Q: The target, a mycobacterial AraC-family helix-turn-helix regulatory protein, offers greasy helical surfaces bordered by charges, plus a strand edge with backbone groups to pair. How can a 65-residue minibinder satisfy both?

Target: MAGVAGAPVAVPFLHGRPGGLLRLQVPVARRTLWDDAIRSIETELTGRLAGYRQAALAHLTLLLIDLARLADDVVADLRRSGEPLLAEVFAVIDRRHAEPLSLRDVARELGMTPGHLTTVVRRRTGRTVGEWIMERRMAEARGLLADTDLPVSEVARRVGVGDPGYFSRLFGRIHGASPRQWRELSRL

Starting binder: DRRRERRRRIRLTMYRALRQAARFFAARGDPETARAYANLALGLAFYPDDDDYYVVVLFDSPVDR

A model of the two together, with the target as the first chain:
């Protein structure tokens, strides 16, 4: 590949950020741009005409630059607002998602009542603590499915979801593809 | 339904794109950029609902334990 200068912009935002989860609202004004970029990427990866890798990377790079700008704005707002609680909640989830972990466990670690924690997290993020725990578990599951040949039941166990049947149904609901399908599609 | 199919399509497309980018940079001797793209492939989840379009980004903290 001829030198692509745009790709390094996406890298620094991953390595210098606080641990945990960020929820980045896509402004209405940017949604069409994002949808168009993603559609273009899909077209390139499906059609595979000459230069498709470079074309897909170009669209991806522009999208990631916009994402990085949104992430910078969110981090700056957290620093100004003094919102250490959300950062602490997401840090707990990041550390403990593969263990048995409930709302009550997170609340106990942070010295809060479960009711107060639920209210704050739902108001500020639009989702419950349990939903964020599951999203972190699904992120790890995606990687294990793509990078290993572990049985689906073992993936479920490793990411902290005890029931493989429930894991498979939930994974399918979230991703629109079963764990097996995801594994196959991600390796293409 | 349309929302589930849209989410599936977007998530899979982004995952494949990020993995392809990681392979692209690894093949060209840039393992740090490759790792960054691989990490993004694991850590991005799109929720492209009409009323509440957002992206979840999972950051790995630097090892400090």
């Amino acid at each position: 590949m001829a030198g692509v200068a745009g790709a390094p912009v996406a890298v620094p935002f991953l390595h210098g950020r606080p641990g945990g989860l960020l929820r980045l609202q896509v402004p209405v004004a940017r949604r069409t741009l994002w949808d168009d970029a993603i559609r273009s990427i899909e077209t390139e990866l499906t059609g595979r005409l000459a230069g498709y890798r470079q074309a897909a990377l170009a669209h991806l790079t522009l999208l990631l630059i916009d994402l990085a700008r949104l992430a910078d704005d969110v981090v700056a707002d957290l620093r100004r607002s003094g919102e250490p609680l959300l950062a602490e909640v997401f840090a707990v989830i990041d550390r403990r998602h593969a263990e048995p972990l409930s709302l009550r466990d997170v609340a106990r670690e942070l010295g809060m009542t479960p009711g107060h924690l639920t209210t704050v997290v739902r108001r500020r993020t639009g989702r419950t603590v349990g939903e964020w725990i599951m999203e972190r578990r699904m992120a790890e599951a995606r990687g294990l499915l793509a990078d290993t040949d572990l049985p689906v039941s073992e993936v479920a166990r490793r990411v902290g979801v005890g029931d493989p049947g429930y894991f498979s149904r939930l994974f399918g609901r979230i991703h629109g593809a079963s764990p097996r399908q995801w594994r196959e599609l991600s390796r293409l | 339904d349309r929302r589930r199919e849209r989410r599936r399509r977007i998530r899979l497309t982004m995952y494949r794109a990020l993995r392809q980018a990681a392979r692209f940079f690894a093949a060209r001797g840039d393992p740090e950029t490759a790792r960054a793209y691989a990490n993004l492939a694991l850590g991005l989840a799109f929720y492209p609902d009409d009323d509440d379009y957002y992206v979840v980004v999972l950051f790995d903290s630097p090892v400090d334990r």

A: It starts with a long helix laid across the target's helices, a second helix against nonpolar residues, and a strand paired with the target's strand. All structures and binding outcomes here are computed, not measured.

Q: Binder V57 touches target F13 and L22, and its neighbor L58 touches target L21. What do V57I and L58H do together?

A: The pair is computed to be favorable and becomes the working design. I57 keeps the backbone hydrogen bond to target L22 and packs against F13, L24 and L67, while H58 hydrogen-bonds to target R136. Either change could be responsible.

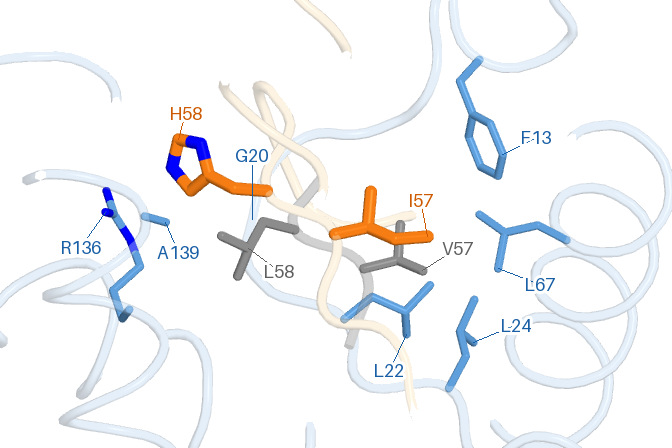
V57I and L58H near target F13, L24, L67 and R136, with old side chains gray, new ones orange and target residues blue. Only one of the repeated predictions is pictured each time, with dashes for its possible hydrogen bonds; some don't hold up in repeat predictions, and the text doesn't count them.

Q: With binder I57 bonded to target L22 through its backbone, what about I57P?

A: That is computed to be unfavorable. The binder shifts, and P57 only grazes target F13, G20 and L21. Proline has no amide hydrogen, which probably explains the lost strand bond.

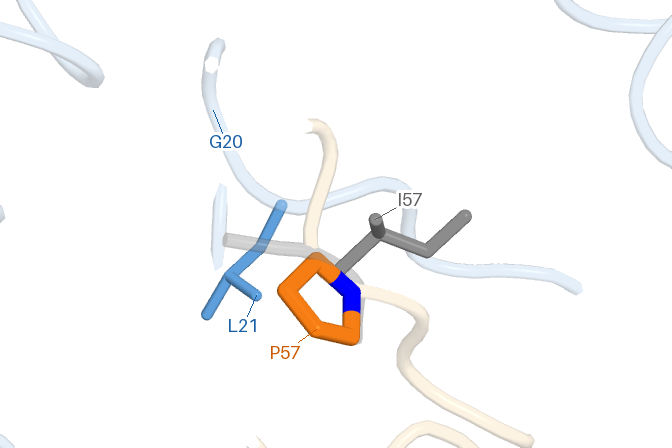
I57P near target G20 and L21, with the old binder overlaid on the new pose.

Q: Binder T33, in the second helix, has no consistent target contact. And T33D?

A: The mutant is computed to be unfavorable, although D33 touches target A7 and hydrogen-bonds to H15. Placing a charge in mostly nonpolar surroundings may cost more than that bond returns.

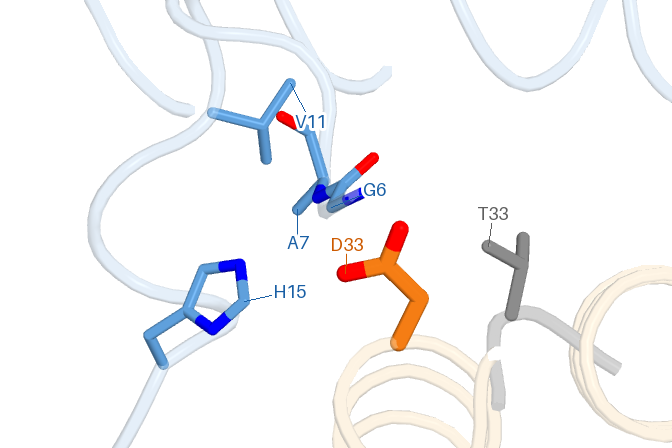
T33D near target A7, V11 and H15.

Q: Binder F24 rests on target Q54 and L57, and I57 on target F13, L24 and L67. How does F24V with I57V fare?

A: It comes out neutral, so the working design stays. V24 touches target R53 instead, and V57 keeps its strand bond, suggesting that the lost bulk is dispensable.

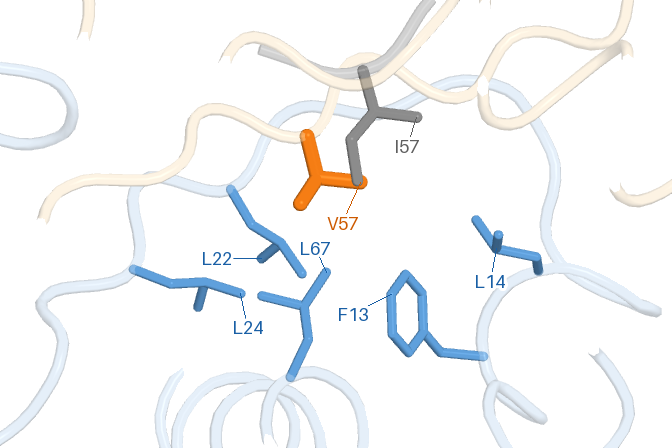
I57V near target F13, L22 and L24.

Q: Binder R11 hydrogen-bonds to the backbone of target I174 and touches H175. What follows from R11N?

A: This change is computed to be favorable and joins the working design. N11 touches target W182, while binder R7 now bonds to the backbone of target R173 and covers I174 and H175. The shorter side chain may make room for R7.

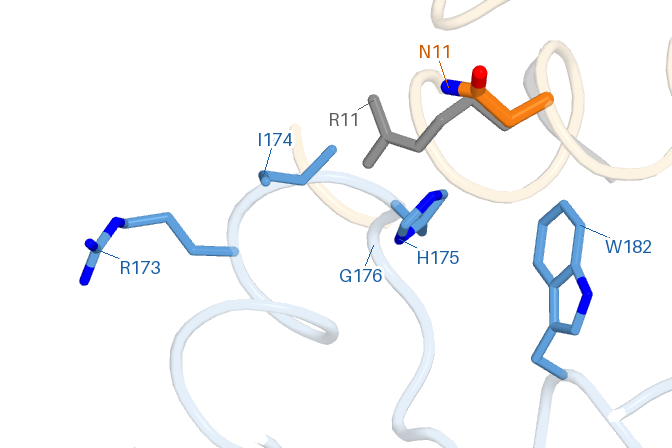
R11N near target I174, H175 and W182.

Q: Binder V55 pairs with the backbone of target L24 and touches W34. What about V55A?

A: The computed effect is neutral, and it is not kept. A55 loses the tryptophan contact but preserves the pairing, which seems to matter more.

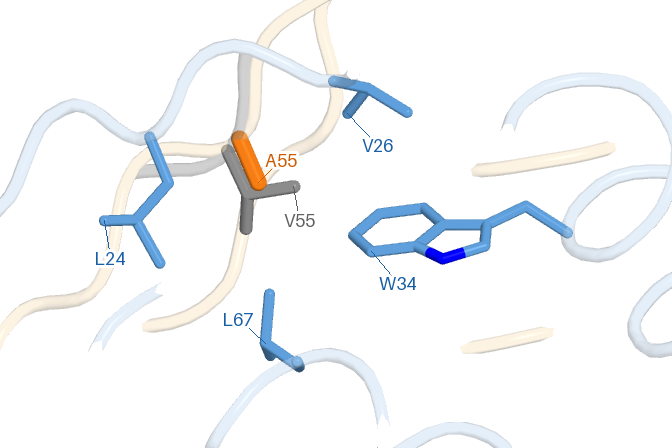
V55A near target L24 and W34.

Q: Binder F59 contacts target F13, R17, G20 and L22. What does the added hydroxyl of F59Y do?

A: It is computed to be unfavorable. Y59 retains F13, L22 and the backbone bond to G20, but no longer packs against R17 or G20. The hydroxyl may be awkward to bury here.

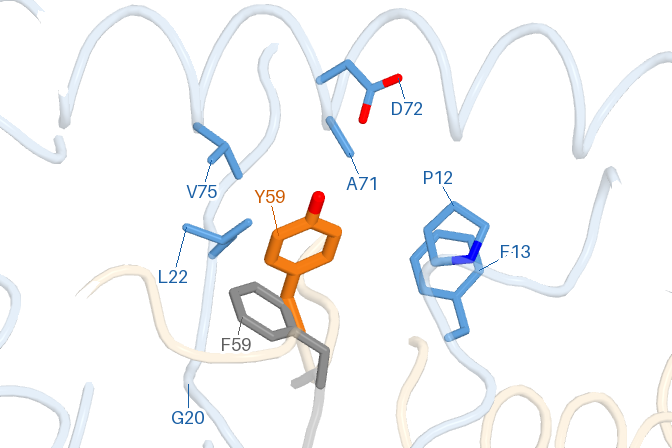
F59Y near target F13, G20 and L22.

Q: Binder A36 only brushes target L14 and H15. And A36F?

A: The prediction is essentially unchanged, so alanine stays. F36 reaches target P8, V11 and L14, but this extra packing brings no evident gain.

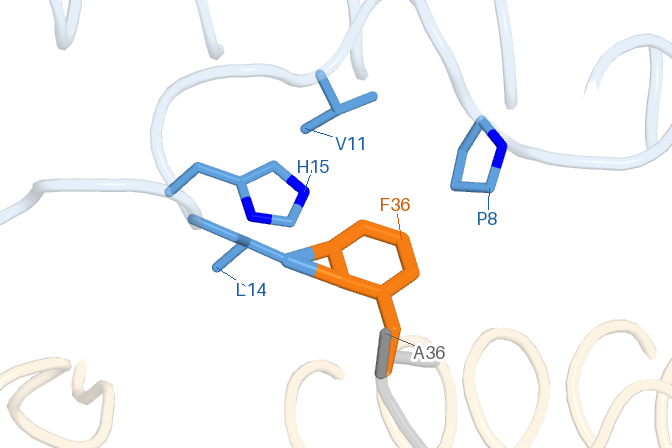
A36F near target P8, V11 and L14.

Q: Binder R8 makes a backbone bond with target H175 and touches G176 and A177, while V56 lies on target W132. What about R8Q with V56S?

A: Together they are computed to be unfavorable. Q8 keeps only the G176 contact, and S56 still touches W132. The lost backbone bond or the more polar neighbor for tryptophan could be the cause.

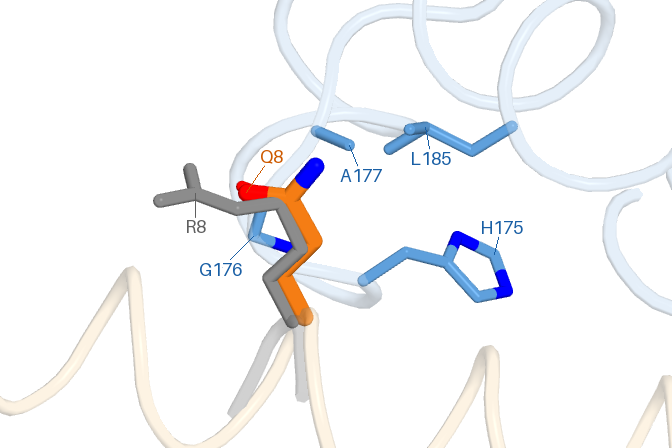
R8Q near target H175, G176 and A177.

Q: Binder Y37 packs against target L64. How does Y37L do?

A: Leucine is computed to be unfavorable. It hardly reaches L64, so the longer aromatic side chain probably spans this gap better.

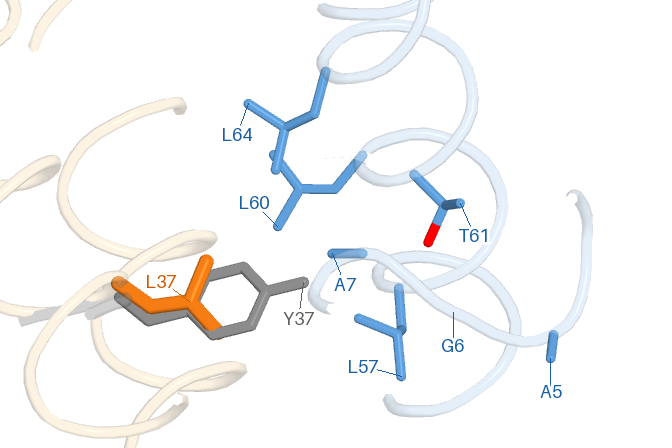
Y37L near target L60 and L64.

Q: Back at binder T33, which lacks a steady partner, what about T33W?

A: This mutant is computed to be neutral and is set aside. W33 lies against target A7 and V11. The position apparently tolerates bulk better than aspartate's charge.

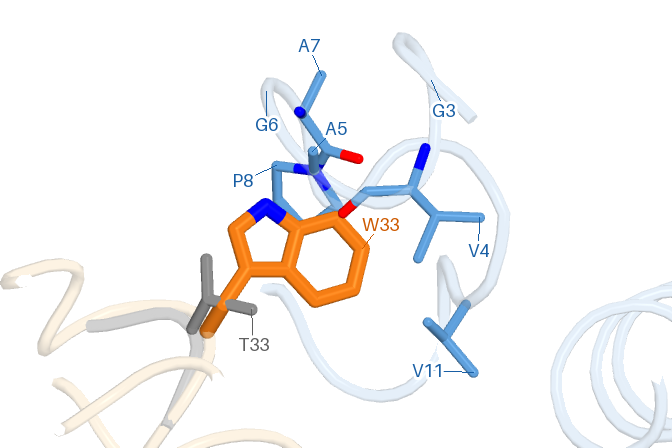
T33W near target A7 and V11.

Q: Binder I57 pairs with target L22 and touches L24 and L67. What if I57G removes the side chain?

A: The computed result is about level, and isoleucine stays. G57 loses the packing but, unlike proline, keeps the backbone bond, pointing to that bond as the essential feature.

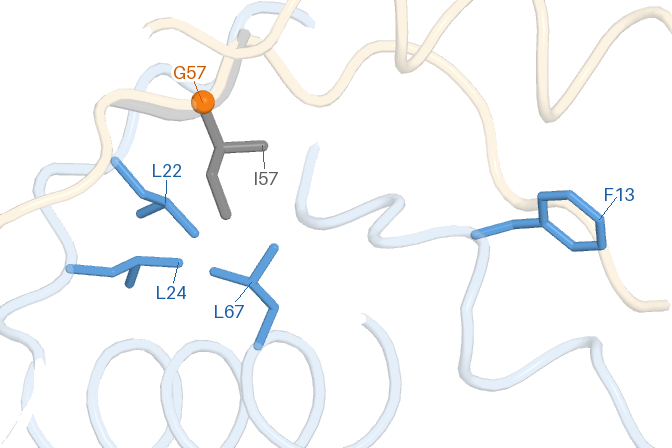
I57G near target L22, L24 and L67.

Q: Binder R7 bonds to the backbone of target R173 and touches I174 and H175, and R19 forms a salt bridge with target D147. And R7S with R19H?

A: The combination is computed to be unfavorable. S7 has no lasting contact, while H19 touches target A146 and hydrogen-bonds to D147. Lost reach or lost charge pairing could each explain it.

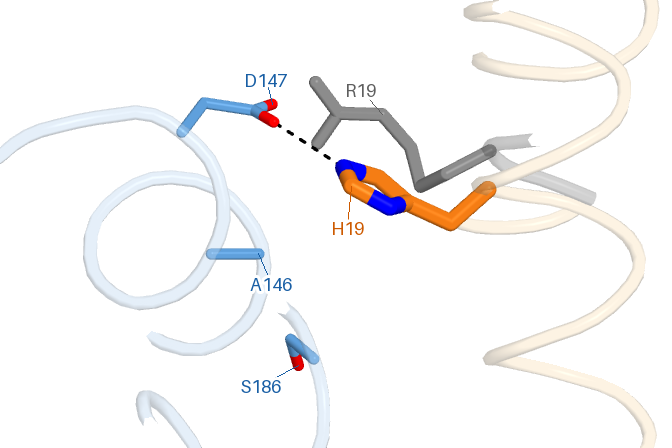
R19H near target A146 and D147.

Q: Binder M14 sits against target I38 and L63. What does M14L do?

A: It makes no real computed difference and is not adopted. Leucine meets the same two residues, so either nonpolar side chain seems adequate.

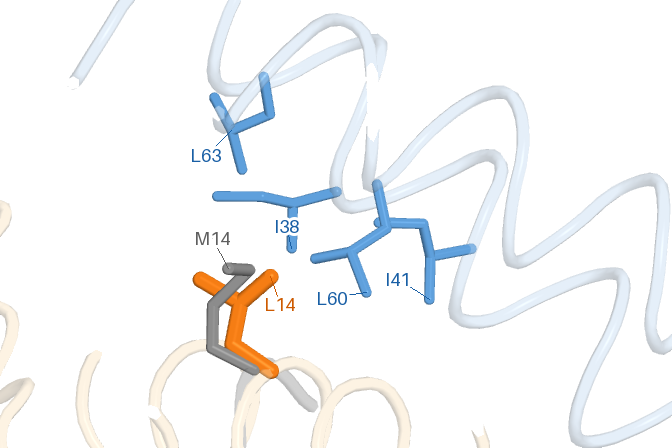
M14L near target I38 and L63.

Q: Binder L18 touches target L60 and L64, and binder L44 touches target L67. What about L18Y with L44D?

A: This mutant is computed to be unfavorable. Y18 keeps both contacts, whereas D44 scarcely meets target L67 or R142. A carboxylate beside leucine is a plausible cause, though tyrosine may contribute.

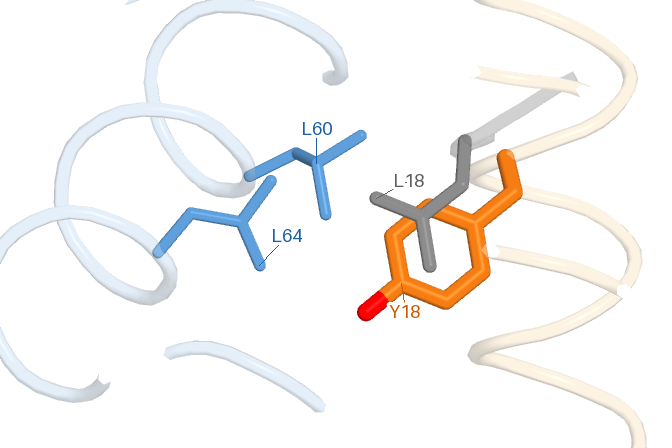
L18Y near target L60 and L64.

Q: Binder I57 still rests on target L24 and L67. What does I57V do alone?

A: It is computed to be neutral, leaving the working design as it is. V57 touches target F13 and L24 and keeps the strand bond. This suggests that L58H supplied the earlier pair's gain.

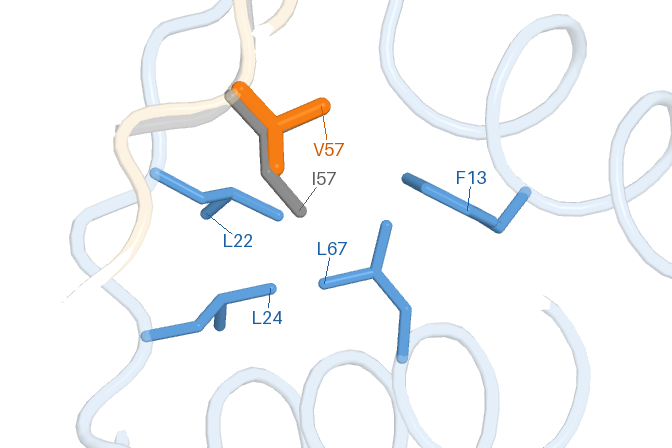
I57V near target F13, L22 and L24.

Q: Binder L12 contacts target W182, L185 and S186. And L12V?

A: Valine is computed to be favorable and enters the working design. V12 keeps W182 and L185, and binder R8 now also reaches L185. A smaller side chain may let the helix settle better.

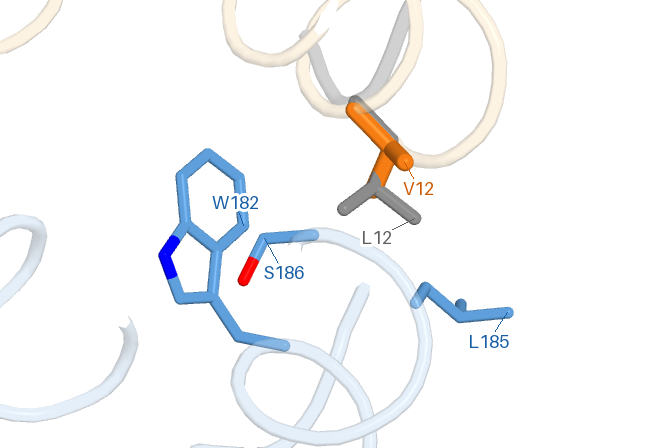
L12V near target W182, L185 and S186.

Q: Binder R8 now touches target G176, A177 and L185, with its backbone bonded to H175. What about R8L?

A: The change is computed to be unfavorable. L8 keeps the packing but loses the backbone bond, and binder R4 and R7 lose nearby contacts. As the glutamine mutant also lacks that bond, arginine may help position this end of the helix.

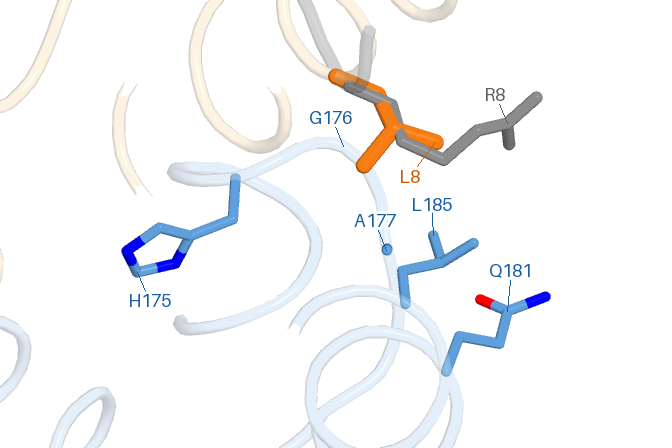
R8L near target H175, G176, A177 and L185.

Q: Which design is best overall?

A: The one carrying R11N, L12V, V57I and L58H. It is computed to be far more favorable than the start, with a confidently predicted interface.

Final binder: DRRRERRRRINVTMYRALRQAARFFAARGDPETARAYANLALGLAFYPDDDDYYVVIHFDSPVDR

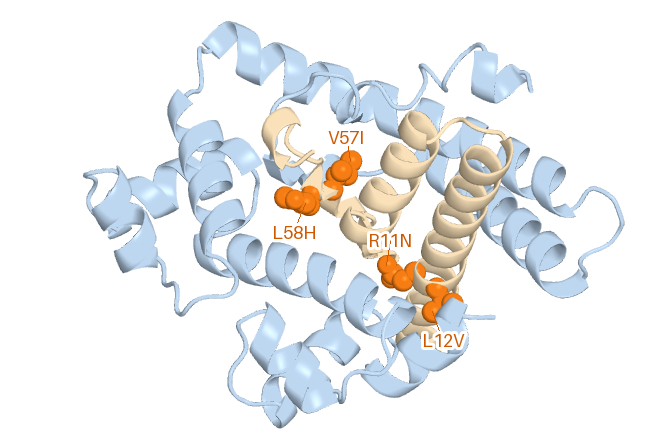
The final complex, with the target pale blue, the binder pale orange and side chains that differ from the start as orange spheres.

Q: What does this target want from a binder?

A: The predictions favor a strand whose backbone at binder 55, 57 and 59 pairs with target L24, L22 and G20. Side-chain size matters little at 55 and 57, while phenylalanine suits 59 and histidine appears to suit 58, beside target R136.

On the long helix, they favor compact residues at binder 11 and 12 near target W182, arginine at 8, and methionine or leucine at 14. Tyrosine suits binder 37, against target L64. Less certainly, because they changed only in pairs, binder R7, L18, R19, L44 and V56 look worth keeping.

The predictions argue against proline at binder 57, aspartate at 33 and probably 44, leucine at 8 or 37, and tyrosine at 59. Extra bulk at 33 or 36 adds contacts without a predicted benefit.